The target is a Class V transposase from Alphaproteobacteria.

Target sequence: MKTRRRFTAEFKAKVALEAIRGERTISELATKHQLHPNQITQWKRQAIENLAKTFDDKAADAQVGREAR

Starting nanobody, numbered sequentially along the chain: QVQLQESGGGLVQAGGSLRLSCAASGNLFSLFAMGWYRQAPGKERELVASITSGGSTYYADSVKGRFTISRDNAKNTVYLQMNSLKPEDTAVYYCAALFTLNTDPSILKRKDIDYWGQGTQVTVSS

Backbone model:
């Protein structure tokens, strides 16, 4: 059972980055952070799937334009 | 979501060769470490070979000198060239993908894999 119901974007990013670095397994990270392994896998995949989008010039230009308003 | 599809398995005589292919869908293929696992009846799934995004390779001792892993990033495909096949190589072979900054290709032995293929049967007759 998860011990937390809400997570900041920064925490999710930190955990996803730890998983990507590969110094610990997903199971070890789950124990460290008191998370279900599936949650870590989900955040890792979310980070991977959006990584290229960060550098997509059309998507990045649109995002900057909306925020600059 | 990455999907992996193996092909190239089949029946072959001992001493023969096969080339397995694993086509990946999705983005960022060139950034994944890729691996081939196999599982023989009654045995655990084992890492056979892996290749990092930087091209470093790992081979299990049982296949060194006989198997060669390679990748073609333009085609989003990883290959396993299997030469001098033995009956002991009979197994279902699985493609695996791991997104990691760890540069040691043997890290895939941890079985902490992000995406798996469905497997392809390789049968080596004596």
């Amino acid at each position: 059972m998860k011990t937390r119901r809400r997570f900041t974007a920064e925490f999710k990013a930190k955990v996803a980055l730890e998983a990507i670095r590969g110094e610990r397994t997903i199971s070890e990270l789950a124990t460290k952070h008191q998370l279900h392994p599936n949650q870590i896998t989900q955040w890792k995949r979310q980070a991977i799937e959006n990584l290229a989008k960060t550098f997509d010039d059309k998507a990045a230009d649109a995002q900057v334009g909306r925020e600059a308003r | 979501q990455v999907q992996l599809q193996e092909s190239g398995g089949g029946l072959v005589q001992a001493g023969g060769s096969l080339r397995l292919s694993c086509a990946a869908s999705g983005n960022l293929f060139s950034l994944f470490a890729m691996g081939w696992y196999r599982q023989a009846p009654g045995k655990e799934r084992e890492l056979v070979a892996s290749i990092t995004s930087g091209g470093s390779t790992y081979y299990a001792d049982s296949v060194k000198g006989r198997f060669t892993i390679s990748r073609d990033n333009a085609k989003n495909t990883v290959y396993l060239q299997m030469n001098s096949l033995k009956p002991e190589d009979t197994a279902v072979y699985y493609c695996a993908a791991l997104f990691t900054l760890n540069t040691d290709p043997s890290i895939l032995k941890r079985k902490d894999i992000d995406y798996w293929g469905q497997g392809t049967q390789v049968t080596v007759s004596s």

All structures and binding changes described here were computed, not measured.

## Step 1: L28I+F32V

Set against the starting design, the L28I+F32V variant was predicted to bind less well. In the binder's CDR1, Leu28 had rested against target Ile48 and Ala52, and Phe32 against Ile48. Ile28 reached only Ile48, while Val32 made no lasting contact. Thinner coverage of this nonpolar helix surface probably contributed, though neither mutation was tested alone. The starting design remained the running best.

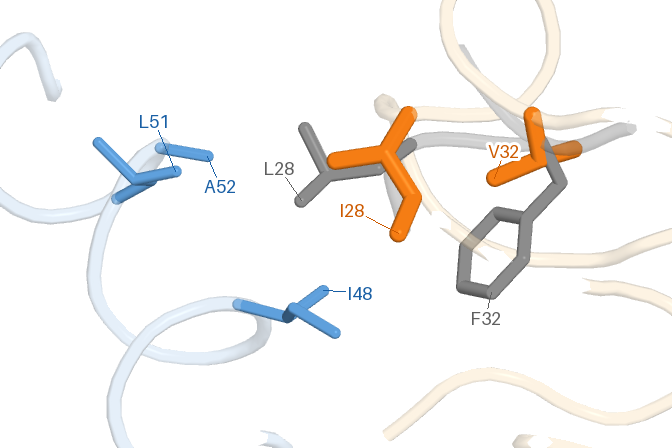
L28I+F32V, with old side chains in gray, new ones in orange, and target Ile48, Leu51 and Ala52 in blue. These views use one predicted model apiece and draw its polar contacts as dashes; the description keeps to bonds found in a majority of the models.

## Step 2: N102M

On a quick computational pass, N102M seemed binding-neutral. In CDR3, Asn102 had hydrogen-bonded to the backbone of target Arg21 and Gly22, whereas methionine lay against Gly22 and Glu23. Binder Thr100 lost its bond to target Ile20 and binder Ile107 left Gly22, but binder Tyr115 gained a hydrogen bond to target Glu49. Gains and losses may have cancelled, and the mutation was not kept.

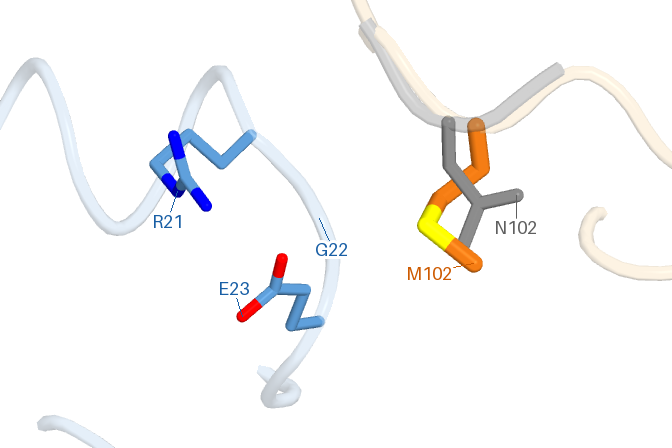
N102M beside target Arg21, Gly22 and Glu23.

## Step 3: N102S

The N102S variant was predicted to bind the target worse and was dropped. It could not be placed reliably, so its contacts are unknown. Since methionine had been tolerated, the asparagine amide did not appear essential. Serine may be too short to offer either asparagine's hydrogen bond or methionine's packing at target Gly22.

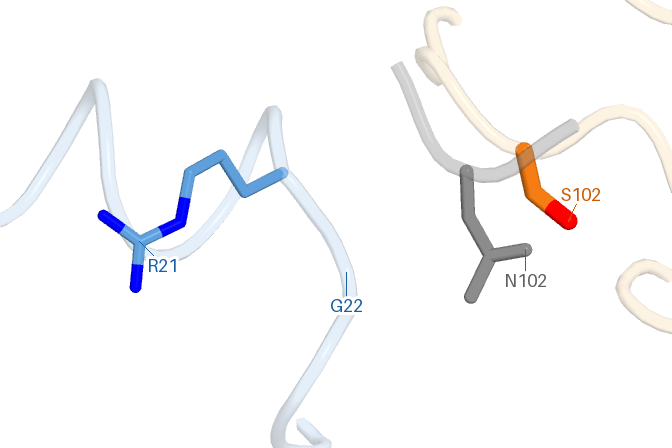
N102S with target Arg21 and Gly22.

## Step 4: L98S+D114E

Compared with the running best, L98S+D114E had inferior predicted binding. Binder position 98 only grazed target Lys44 as either residue. Glu114, also in CDR3, preserved aspartate's salt bridge to Lys44 and backbone hydrogen bond to target Arg45, although binder Ile107 lost touch with target Gly22. These small differences do not clearly explain the decline, and the pair was discarded.

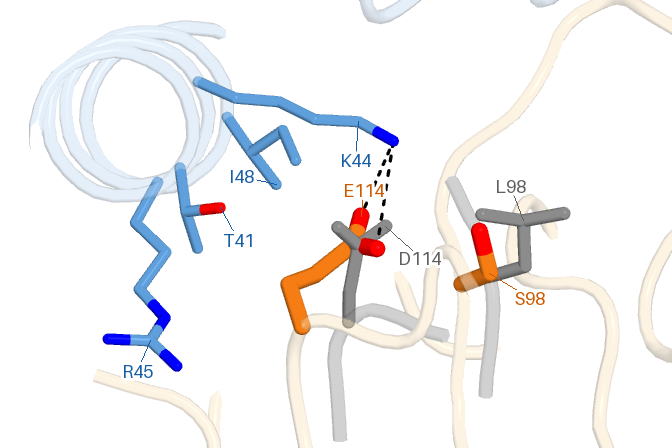
L98S+D114E with target Thr41, Lys44, Arg45 and Ile48.

## Step 5: A33S+K109R

A first look at A33S+K109R suggested that it helped predicted binding. Neither position, 33 in CDR1 or 109 in CDR3, held a stable target contact before or after. Elsewhere, binder Tyr115 gained a hydrogen bond to target Glu49, and binder Leu28 came away from target Ile48. The benefit was presumably indirect, perhaps through loop shape, and cannot be assigned to either mutation. Both were carried forward in the new running best.

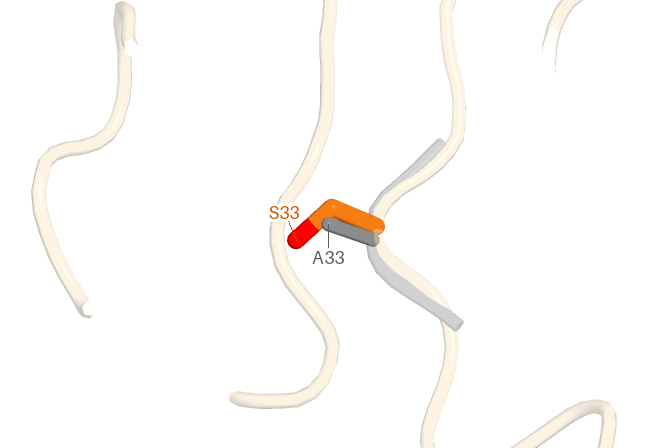
The A33S site, with no target residue near enough to draw.

## Step 6: L28Y

The L28Y variant bound the target worse in the model. Tyrosine retained leucine's contacts with target Leu51 and Ala52, reached Glu49, and added a hydrogen bond to the Ala52 backbone. The contacts therefore do not account for the result. A bulky, partly polar ring may carry costs in fit or desolvation that outweigh its new interactions. Leu28 stayed.

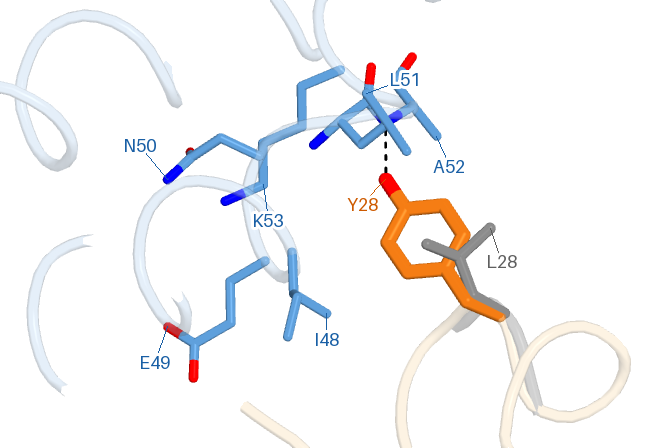
L28Y along the target stretch from Ile48 to Lys53.

## Step 7: R110Y+D114Y

Against the running best, the computed binding of R110Y+D114Y was far inferior. Binder Arg110 had hydrogen-bonded to the backbone of target Gly22 and Arg24 and leaned on Thr25, while binder Asp114 had paired with target Lys44. The variant had no dependable binding position. Replacing both charged residues with rings plausibly loosened CDR3 from the target's loop and helix at once.

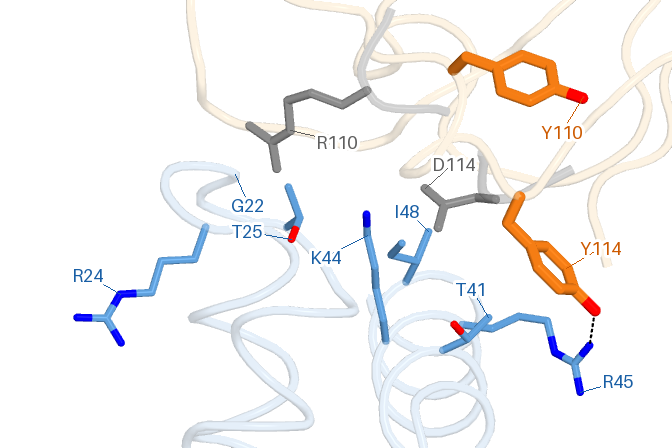
R110Y+D114Y with target residues including Gly22, Arg24, Thr25 and Lys44.

## Step 8: D114L

Modelled alone, D114L seemed to hurt binding badly, and the arrangement of the complex became uncertain. Leucine branches much as aspartate does but has no charge, so it cannot form the salt bridge to target Lys44. This step isolated binder position 114 and suggested that its carboxylate was an important anchor.

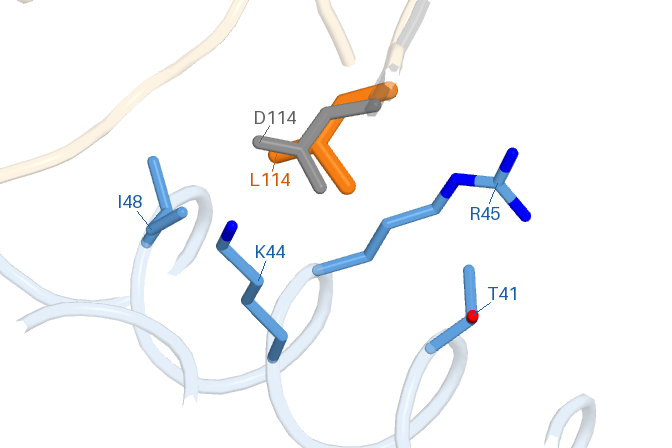
D114L with target Thr41, Lys44, Arg45 and Ile48.

## Step 9: Y115L

The Y115L variant was predicted to bind far worse. At the end of CDR3, Tyr115 had lain against target Arg45 and hydrogen-bonded to Glu49, and leucine sustained neither interaction. Binder Phe32 also lost target Ile48, and binder Arg110 its bond to target Arg24. Tyrosine likely suits this site because it offers the arginine a flat ring and the glutamate a hydroxyl.

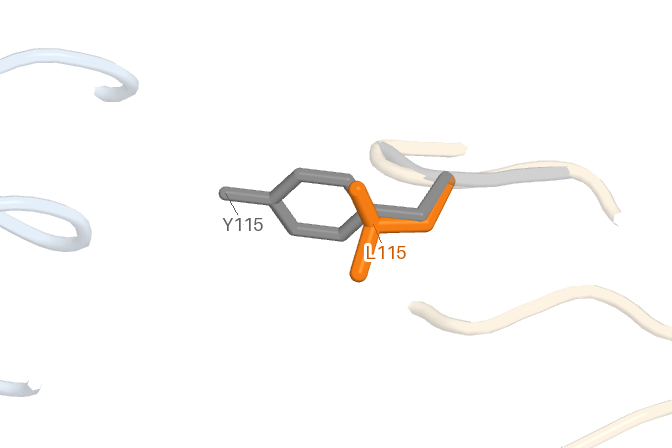
Y115L, with the old binder overlaid on the new pose and no target residue close enough to show.

## Step 10: N102D+D114L

Set beside the running best, N102D+D114L showed greatly inferior predicted binding. No trustworthy model of the complex emerged. D114L again removed the charge that paired with target Lys44, and aspartate at binder position 102 lacks the amide that can donate a hydrogen bond to target Gly22. Because D114L alone had been so damaging, the share due to N102D is unknown.

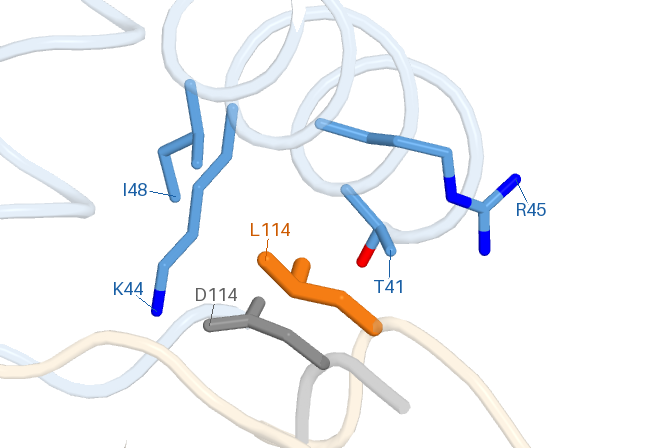
The D114L site of this pair, with target Thr41, Lys44, Arg45 and Ile48.

## Step 11: N27D+Y115R

In the calculation, N27D+Y115R appeared to hurt binding severely. Binder Asn27 in CDR1 had touched target Ala52, a contact that aspartate did not keep. Arg115 formed a salt bridge with target Glu49 but brought its positive charge close to target Arg45, and binder Phe32 lost target Ile48. Repulsion and loss of the ring may have outweighed the new bridge, though N27D could also have contributed.

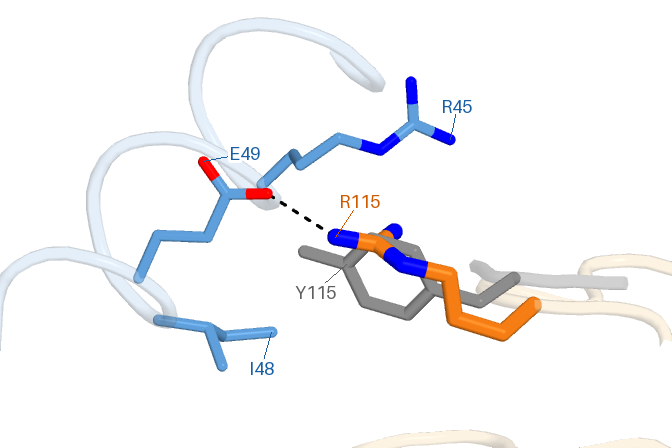
Y115R with target Arg45, Ile48 and Glu49.

## Step 12: F99L

The F99L variant was computed to bind the target worse. Phe99 in CDR3 spanned target Ile20 and Ile48, with a backbone hydrogen bond to Lys44. Leucine kept all of this, and binder Tyr115 even gained contact with Ile48, so no missing partner explains the result. The larger aromatic ring probably filled the space between the isoleucines more completely.

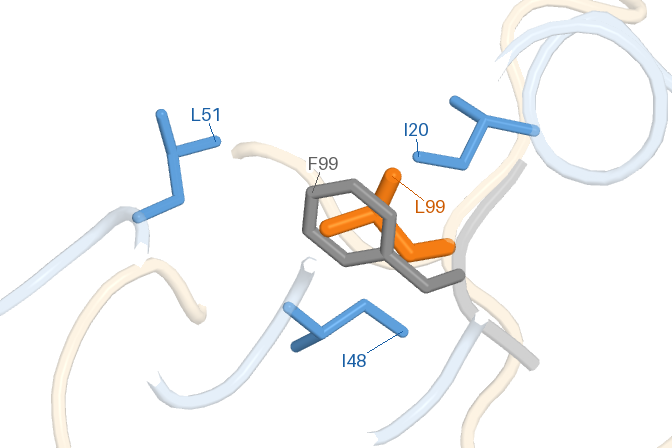
F99L with target Ile20, Ile48 and Leu51.

## Step 13: L28W+F99I

Relative to the running best, L28W+F99I was far inferior in modelled binding. Trp28 added target Ile48 to leucine's contacts with Leu51 and Ala52, while binder Phe32 lost Ile48. Ile99 kept Ile48 and the backbone bond to target Lys44 but no longer reached target Ile20. Tryptophan may have displaced its CDR1 neighbour while isoleucine left a gap, but their effects cannot be separated.

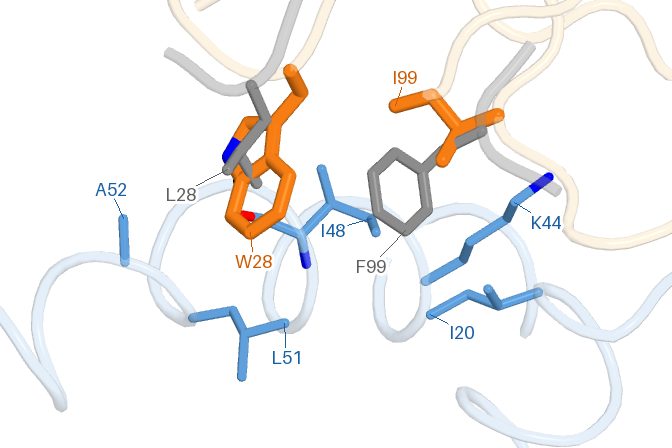
L28W+F99I with target Ile20, Lys44, Ile48, Leu51 and Ala52.

## Step 14: L28S+D114N

A quick pass on L28S+D114N predicted a large loss of binding, with no reliable placement on the target. Serine lacks the nonpolar bulk that binder Leu28 had set against target Leu51 and Ala52. Asparagine retains the shape of Asp114 without its charge. The result fits a need for an acid opposite target Lys44, although the paired mutation weakens that inference.

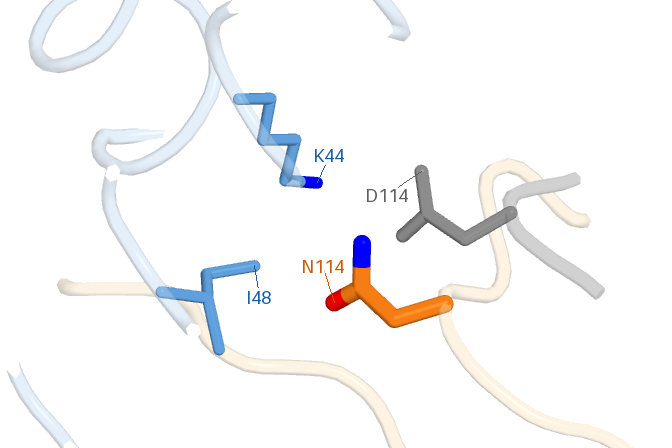
D114N with target Lys44 and Ile48.

## Step 15: L101I+R110V

The L101I+R110V variant was expected to bind much worse. In CDR3, Ile101 preserved leucine's main-chain hydrogen bond with target Ile20 and its contacts with Ile20 and Arg21. Val110 lost arginine's hold on target Gly22, Arg24 and Thr25. New contacts from binder Leu28 to target Ile48 and binder Thr100 to target Arg21 did not compensate. The lost arginine interactions offer a plausible reason, but neither mutation was isolated.

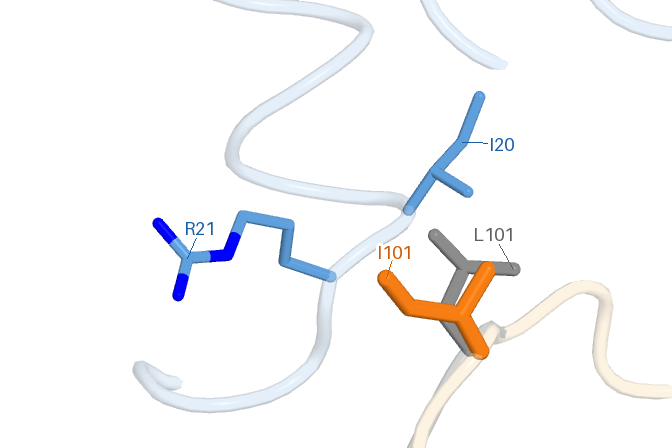
L101I with target Ile20 and Arg21.

## Step 16: L101P+D112E

Weighed against the running best, L101P+D112E had far poorer predicted binding, and its bound geometry was unresolved. Proline restricts the backbone and has no amide hydrogen, which could disrupt the main-chain pairing of binder Leu101 with target Ile20. Binder Asp112 had sat against target Thr25 and Ile26, bonding to the Ile26 backbone, and the longer glutamate might overshoot that site.

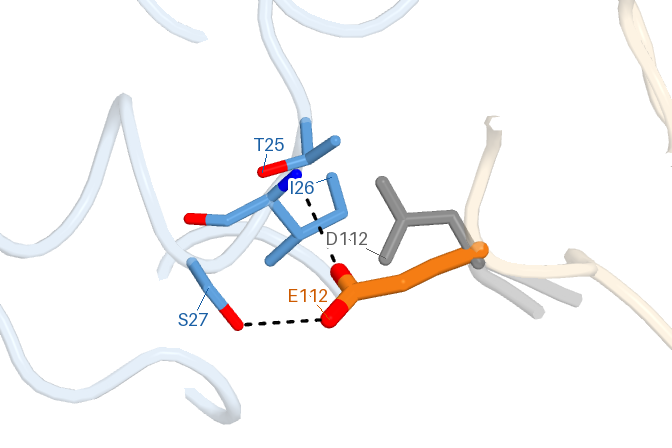
D112E with target Thr25, Ile26 and Ser27.

## Step 17: I113D

By the model's estimate, I113D seemed to help binding greatly. Neither isoleucine nor aspartate at this CDR3 position engaged the target steadily, and binder Arg110 lost its bond to target Arg24, so the contacts leave the gain unexplained. The added acid might complement the target's nearby basic residues, or settle a loop that carries Arg109, Arg110 and Lys111. I113D joined A33S+K109R in the running best.

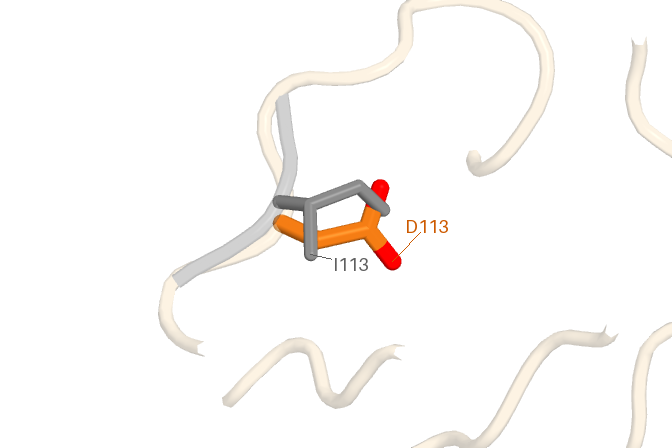
The I113D site, with no target residue within drawing distance.

## Step 18: K111G+D114L

The K111G+D114L variant was predicted to bind worse than the new running best and was not kept. Binder position 111 stayed free of lasting contacts, and Leu114 lost aspartate's interactions with target Lys44 and Arg45. Binder Asp112 gained hydrogen bonds to target Ser27, and binder Asp113 met target Ile26. Meanwhile binder Gln1, Thr100 and Arg110 lost target Glu49, Ile20 and Thr25, respectively. The loop apparently shifted, which may have cushioned the loss of the salt bridge.

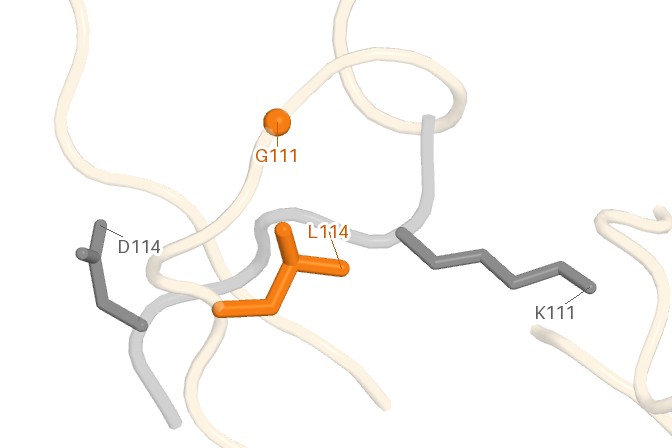
K111G+D114L, with the old binder overlaid on the new pose and no target residue near enough to appear.

## The resulting design

The best design overall came from step 17. It carried A33S+K109R+I113D and was predicted to bind far better than the start, with a confidently modelled interface.

Final sequence: QVQLQESGGGLVQAGGSLRLSCAASGNLFSLFSMGWYRQAPGKERELVASITSGGSTYYADSVKGRFTISRDNAKNTVYLQMNSLKPEDTAVYYCAALFTLNTDPSILRRKDDDYWGQGTQVTVSS

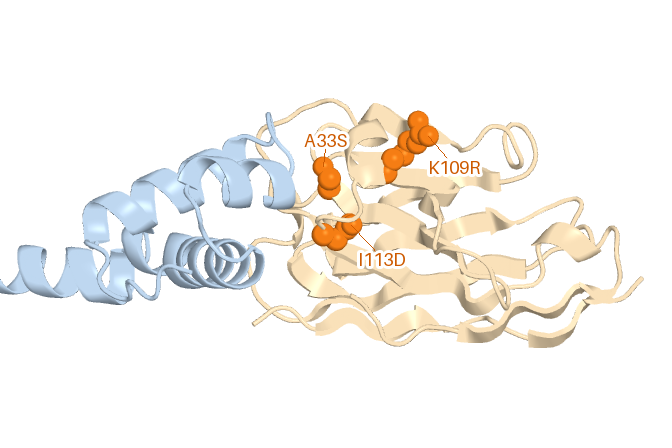
The whole final complex, with the target in pale blue, the binder in pale orange, and side chains that differ from the start as orange spheres.

The predictions favor a binder whose CDR3 spans the target's helical surface and adjoining loop. The clearest preferences, each supported by a single mutation, were aspartate at 114 opposite target Lys44, tyrosine at 115 against target Arg45 and Glu49, and phenylalanine at 99 across target Ile20, Ile48 and Leu51. In CDR1, leucine at 28 was preferred to tyrosine beside target Leu51 and Ala52, with Phe32 covering target Ile48.

Between Ile20 and Ile26, the target offers backbone hydrogen-bond partners, which binder Thr100, Leu101, Asn102, Arg110 and Asp112 engaged. Position 102 accepted asparagine or methionine but fared worse with serine. The case for keeping Phe32, Leu101, Arg110 and Asp112 rests on paired mutations, and Thr100 was never varied.

The predictions argue against removing the charge at 114, replacing the rings at 99 or 115 with aliphatic side chains, and, less certainly, placing a positive charge beside target Arg45. They favor preserving the contacting residues and tuning their neighbours, with aspartate at 113 and the combination of Ser33 and Arg109.